User: The target is a bacterial oxidoreductase: MLGEGLAGSTGPEEHGALSGGPRHGRPEATNREATMATTHVDLRSMPGTQAATGWAGGHTVTVDRAVGVAGGAGLGFNGGQLLALAIGGCFCNDLHYTAHAMGVILTEVSVSVEVDFIGDPLMATGARLTAQVSALPRDVDIEDLINQAFAVSTVGNSLRRGVHVELAAA

The starting nanobody, numbered sequentially: QVQLQESGGGLVEAGGSLRLSCLGSGLISSFKLVGWFRQAPGKEREFVASIRTSDGGANYADSVKGRFTISRDNAKNTVYLQMSSLKPEDTAVYYCAGVKTMYNQVWGQGTQVTVSS

Computed backbone of the complex, before any changes:
Amino acid sequence: MLGEGLAGSTGPEEHGALSGGPRHGRPEATNREATMATTHVDLRSMPGTQAATGWAGGHTVTVDRAVGVAGGAGLGFNGGQLLALAIGGCFCNDLHYTAHAMGVILTEVSVSVEVDFIGDPLMATGARLTAQVSALPRDVDIEDLINQAFAVSTVGNSLRRGVHVELAAA
Amino acid sequence: QVQLQESGGGLVEAGGSLRLSCLGSGLISSFKLVGWFRQAPGKEREFVASIRTSDGGANYADSVKGRFTISRDNAKNTVYLQMSSLKPEDTAVYYCAGVKTMYNQVWGQGTQVTVSS
């Protein structure tokens, strides 16, 4: 469940819709249109390194391997760290979505994620998430809030059910 | 360097049980994670179960949940895989693996489990 609100919202290109004078077009995003079903990320090599920059809209991360691991220089997250970050980041947002639905304000959120990796090829075999959360009003059942957020967490639920991944033809 | 040796494989009828053992030549607690994998002829090696040495937390492949149990006995320096309600699909060579770091794993040589119907 992504509560990002608005989908699709770039103002459409309309043939002949623009008039001379001040800009009249506005992006016409609505909350329902903002719920596009597909998330897109691109990665490109950083020149002079074996690292890559990943892009999602206006956000970036750097990906690499640890220093000395198959030519890695430690310039960014490795894949296992990104998986842990996806689990934890989604959950951080789910805590706020849950709090918003309950009329509650979170004053502190701290999340830790551990992911176990074993095998050849190496694969994730389990993950453990812990959270410390403070909220107002102070009589909120924090444990219940955490459990509700965990139950609806998109990344967590996707991993529990399994996600098909394939290499497509270029 | 700690080495791992599997034992306890054999021939068993469908519905039966076996217990596999993974014995370390040194302390198994030196691994952060110990796991079992299996490989059937012509198939890729697949994850079966794992146990964290720090707290005993276990994870299982969906295909074995409720039928297999991984456990550790520190006094015997051994990790066990108790297999119950065995099916012909469980026929495979079973491997024990221990993880020191993500990129430093130790593997045993495997033990054959054959489930007949």

Model: All structures and binding effects here are predictions, not measurements.

User: Would Q105L make the nanobody a stronger or weaker binder?

Model: Much weaker, by prediction, so Q105 stays. This CDR3 glutamine hydrogen-bonds to the backbone of target G119. Leucine's side chain cannot, which may explain why the mutant has no reliable binding position.

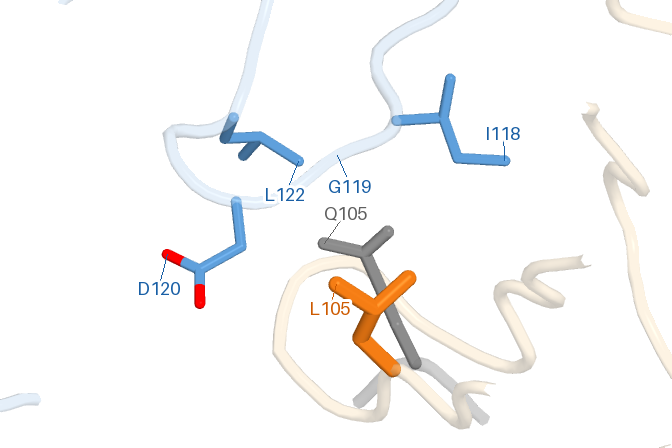
Q105L near target G119 and D120, with the old side chain gray, the new one orange and target residues blue. Here and below, any dashes link polar atoms that lie close in one sampled model; the description keeps to bonds found in a majority of the models.

User: Is L33M/G35V/Y103N predicted to improve on the starting design?

Model: No, it is a large step backward. Originally, binder L33 rests against target D116 and I118, binder G35 grazes that isoleucine, and binder Y103 meets target V69. The mutant cannot be placed confidently. Valine might crowd the space glycine leaves, but any of the mutations could be responsible.

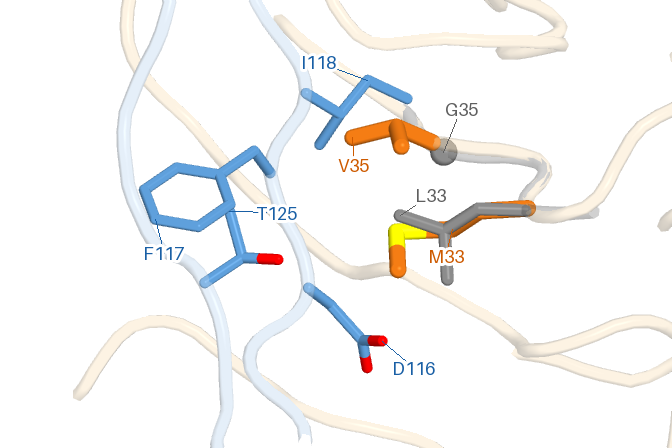
L33M/G35V overlaid on the earlier pose, near target D116 and I118.

User: Would L33I disrupt binding?

Model: No, predicted binding looks undisturbed. Both side chains pack from CDR1 against target D116 and I118. Binder S50 gains a hydrogen bond to target T125, but without overall benefit, so the starting design stays.

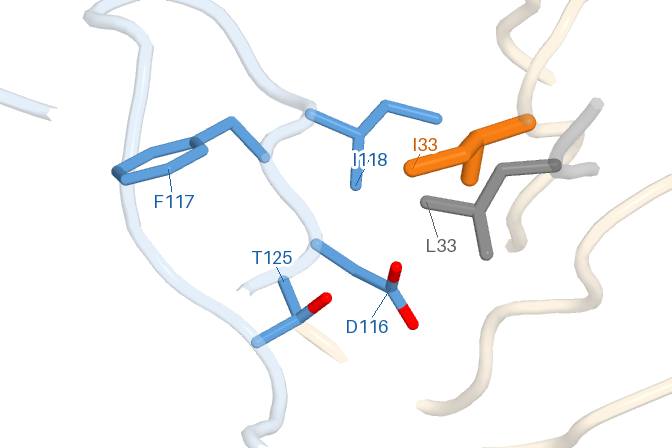
L33I beside target D116, I118 and T125.

User: Would N59Q/A97Y/M102V bind more strongly or weakly?

Model: Far more weakly, the prediction says, with no dependable pose. Beforehand, binder N59 contacts target T125 and G126, binder A97 brushes target I118, and binder M102 covers target F117 and L122. Tyrosine may be too bulky here, though its effect is not isolated.

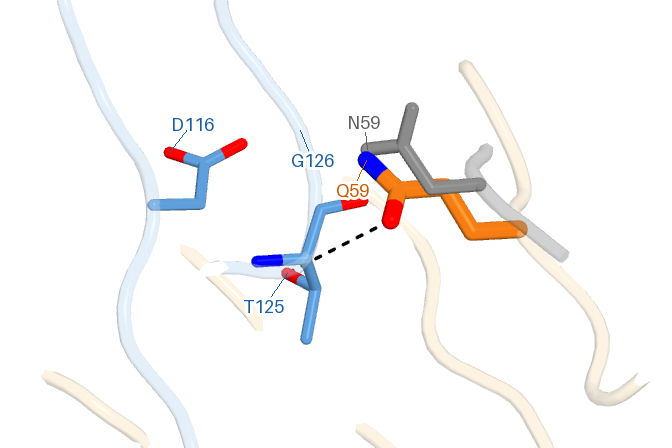
N59Q near target T125 and G126.

User: Is A97S a predicted improvement?

Model: No, it is roughly equal and is not kept. Serine, like alanine, only skims target I118, suggesting that either small side chain fits.

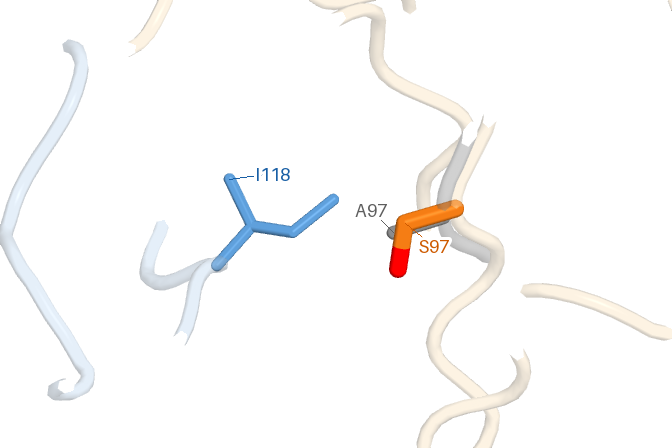
A97S beside target I118.

User: Would L33W/R52K/N59S disrupt binding?

Model: Yes, predicted binding is severely disrupted, and no clear pose emerges. Binder R52 originally forms a salt bridge with target D116, while binder L33 and N59 provide packing. Lysine keeps the charge with less reach, tryptophan adds bulk and serine offers less surface. Any of these could matter.

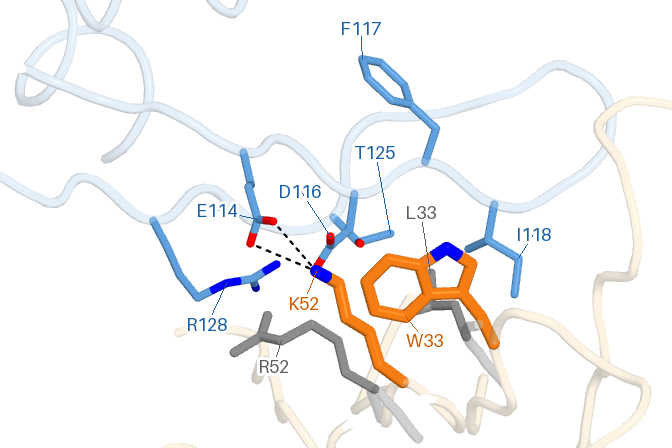
L33W/R52K near target D116, I118 and R128.

User: With L33I/V99R/T101D, would you call the binder stronger or weaker?

Model: Stronger, as modelled, making this the best design so far. In CDR3, V99 packs only against target I118, whereas R99 also reaches target F117 and L122 and hydrogen-bonds to the F117 backbone. Binder M102 gives up target L122, and binder S50 bonds to target T125. Binder I33 keeps leucine's contacts, while position 101 has no lasting contact before or after. No mutation earns the credit alone.

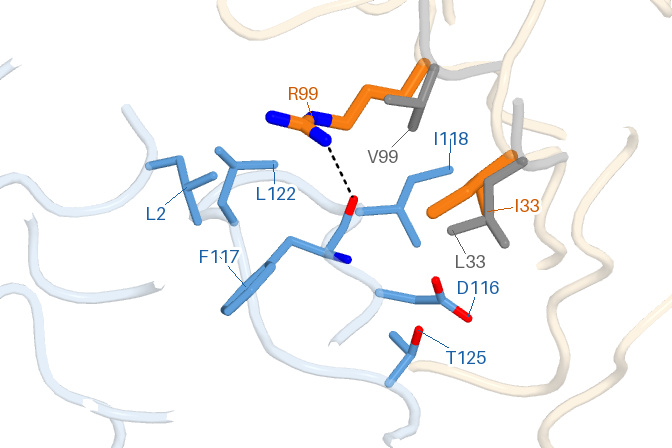
L33I/V99R near target F117, I118 and L122.

User: Is K32S/I33L/A58T predicted to improve on the best design so far?

Model: No, it is about equal and is set aside. Binder positions 32 and 58 make no sustained contact either way, and L33 still meets target D116 and I118. The bond from binder S50 to target T125 disappears at little apparent cost.

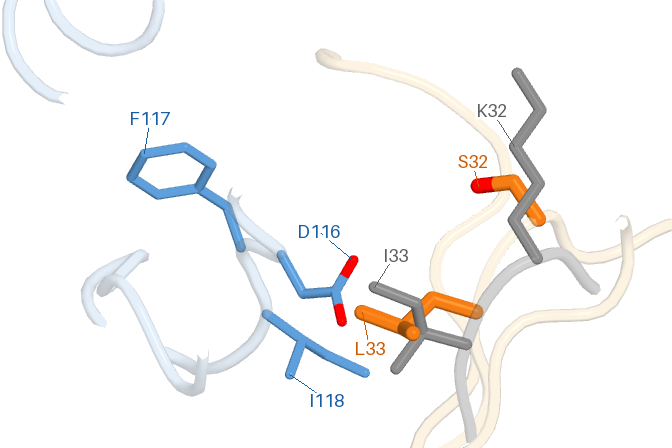
K32S/I33L with target D116, F117 and I118.

User: Would R99A disrupt binding?

Model: No, computed binding is much the same, and R99 stays. Alanine retains only the contact with target I118, while binder M102 regains target L122, perhaps compensating. Arginine's extra contacts thus look dispensable and do not readily explain the earlier gain.

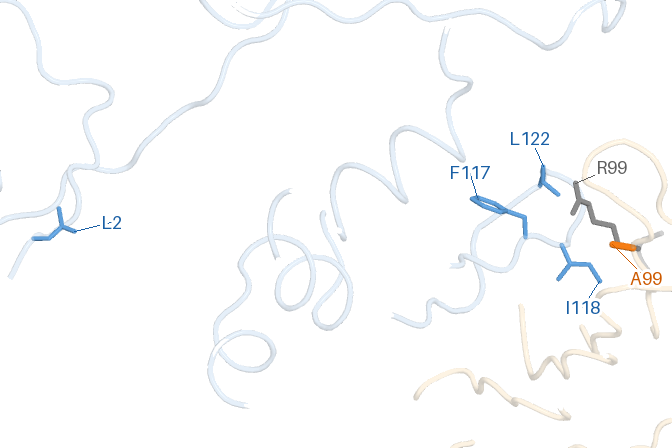
R99A beside target F117, I118 and L122.

User: Would S50D give a stronger or weaker binder?

Model: Stronger, by prediction, and it is carried forward. This CDR2 aspartate keeps the hydrogen bond to target T125 and adds packing against target I118, although binder R99 loses target L122. A carboxylate may accept that hydrogen bond better, outweighing repulsion from nearby target D116.

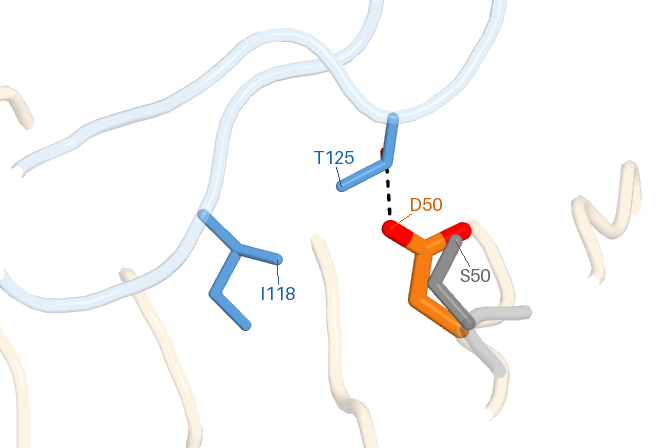
S50D beside target I118 and T125.

User: Is G35N/A97R/Y103F expected to be an improvement?

Model: No, it is a major setback, with no trustworthy pose. Binder G35 and A97 lie just within reach of target I118, so larger polar replacements may crowd it. Y103F removes a hydroxyl from the ring touching target V69, but its contribution cannot be separated.

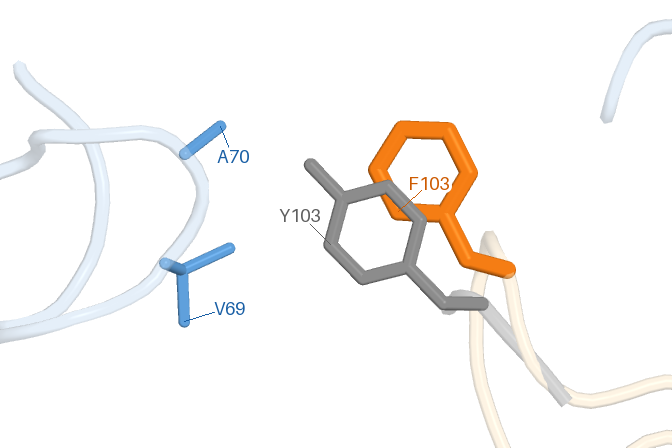
Y103F overlaid on the earlier pose, near target V69 and A70.

User: Would I33Y/D50N/N59Q disrupt binding?

Model: Yes, predicted binding falls sharply, and the pose is uncertain. Beforehand, binder I33 packs against target D116 and I118, binder D50 bonds to target T125, and binder N59 bonds to target D116. Added bulk, lost charge or a longer amide could each upset this patch.

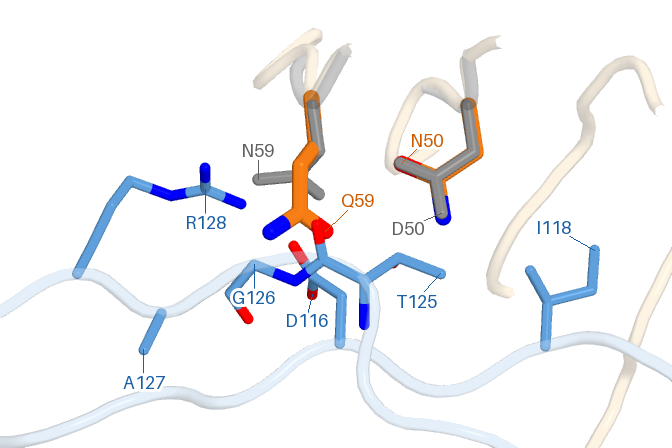
D50N/N59Q overlaid on the earlier pose, near target D116, T125 and G126.

User: Would G57W/A58T/Y103F make binding stronger or weaker?

Model: Stronger in the prediction, and all three are kept. Where binder G57 hardly reaches target R128, tryptophan spreads across target D116, G126, A127 and R128. Binder T58 loses alanine's faint touch on target R128, and binder F103 still meets target V69.

Elsewhere, binder D55 gains a salt bridge to target R128, and binder R99 recovers target L122. Target D116 is no longer close to binder D50, but loses packing from binder R52 and its bond to binder N59. Tryptophan's broad ring plausibly drives the gain, though it is not tried alone.

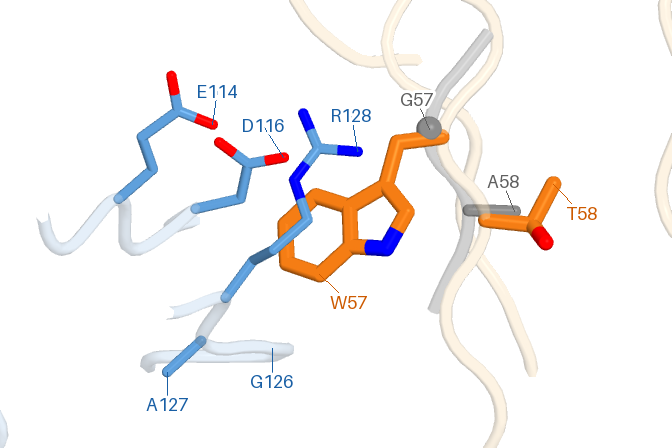
G57W/A58T near target D116, G126, A127 and R128.

User: Is D50S/D55I/G98P predicted to improve on that?

Model: No, it is far worse, without a convincing pose. It reverses the helpful S50D and removes the charge that pairs binder D55 with target R128. Proline might also distort CDR3 where G98 skirts target I118.

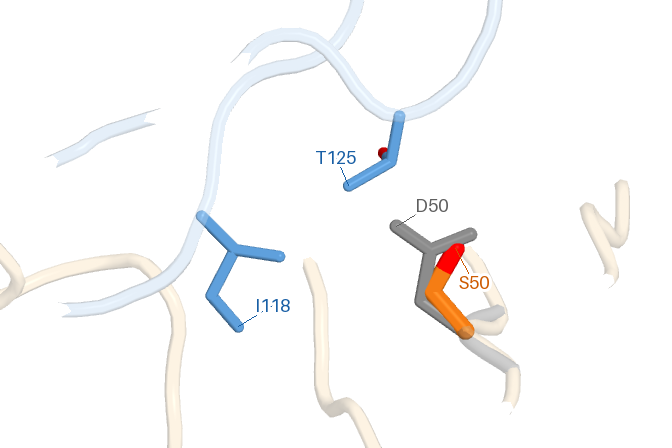
D50S overlaid on the earlier pose, near target I118 and T125.

User: Would I33Y/A97G/G98Y disrupt binding?

Model: Yes, modelled binding suffers greatly, and the nanobody sits differently. Binder position 33 leaves target D116 and I118 for R138 and D139, while binder positions 97 and 98 lose their slight contact with target I118. The tyrosines may not fit the original site.

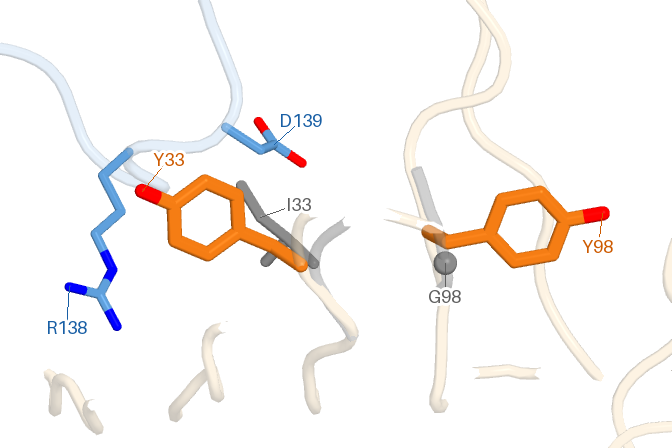
I33Y/G98Y with target R138 and D139, the old binder overlaid on the new pose.

User: Would I33L alone be stronger or weaker?

Model: Neither; predicted binding is comparable, so I33 stays. Leucine preserves the packing against target D116 and I118, suggesting that branching matters little at this size.

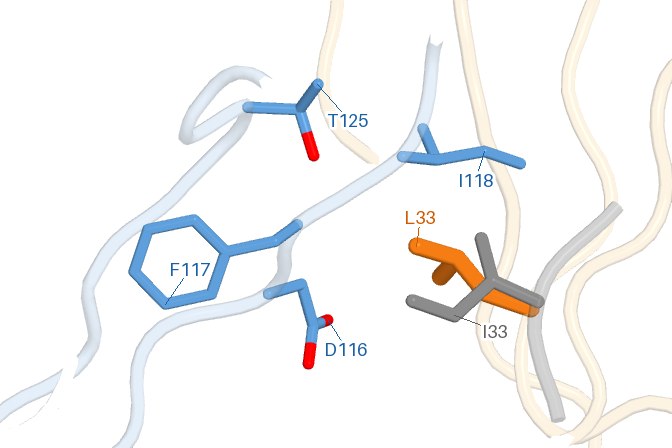
I33L beside target D116 and I118.

User: Is N59R/R99F/Q105L a predicted improvement?

Model: No, it is a steep decline, with no reliable placement. It removes the binder side chains that bond to the backbone of target F117 and G119, and introduces a long, charged residue by target T125 and G126. Q105L is damaging alone in the starting design and might suffice here.

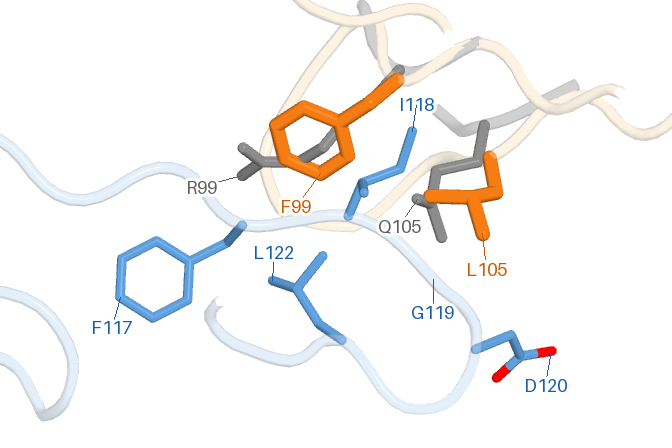
R99F/Q105L overlaid on the earlier pose, near target F117, G119 and L122.

User: Would R52H disrupt binding?

Model: Yes, predicted binding weakens, so R52 stays. Arginine forms salt bridges with target E114 and D116, despite the nearby positive charge of target R128. Histidine, shorter and mostly neutral, only packs against and hydrogen-bonds to target D116, which binder D50 again approaches. Poorer charge pairing probably explains the loss.

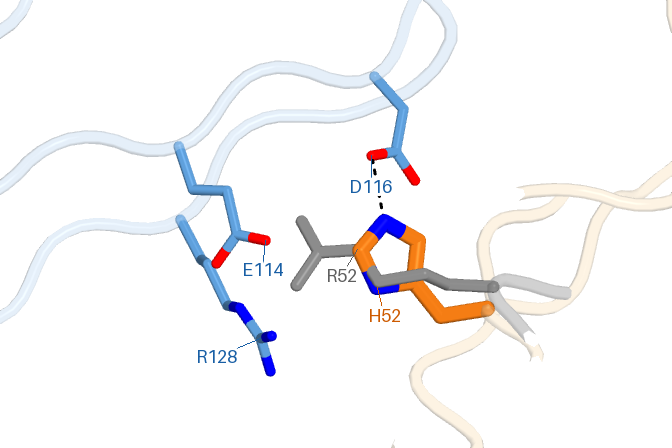
R52H beside target E114, D116 and R128.

User: Which design is best overall, and what does this target want?

Model: The best carries L33I/S50D/G57W/A58T/V99R/T101D/Y103F and is predicted to bind far better than the start, with a confidently modelled interface.

Its sequence: QVQLQESGGGLVEAGGSLRLSCLGSGLISSFKIVGWFRQAPGKEREFVADIRTSDGWTNYADSVKGRFTISRDNAKNTVYLQMSSLKPEDTAVYYCAGRKDMFNQVWGQGTQVTVSS

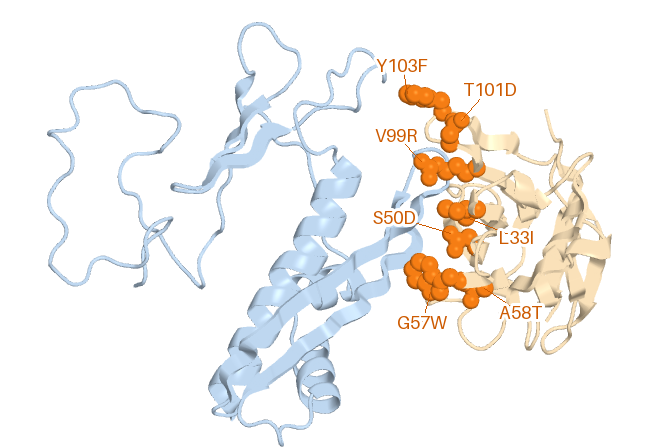
The final complex, with the target pale blue, the binder pale orange and side chains that differ from the start as orange spheres.

The predictions favor nonpolar packing around target I118, supplied by binder F37 and either isoleucine or leucine at 33. Binder F47 and W107 add framework contacts with target T125 and G119, respectively, and an aromatic ring at binder 103 meets target V69.

In CDR2, they favor D50 bonding to target T125 and R52 pairing with target E114 and D116. Binder W57 and D55 near target R128, and binder N59 against target T125 and G126, also look useful, though that evidence comes from combined mutations. In CDR3, Q105 is favored for bonding to the backbone of target G119, while binder 99 accepts arginine or alanine.

The predictions argue against Q105L and R52H and, less certainly, against aromatic residues at binder 33 or bulky ones at binder 35, 97 and 98.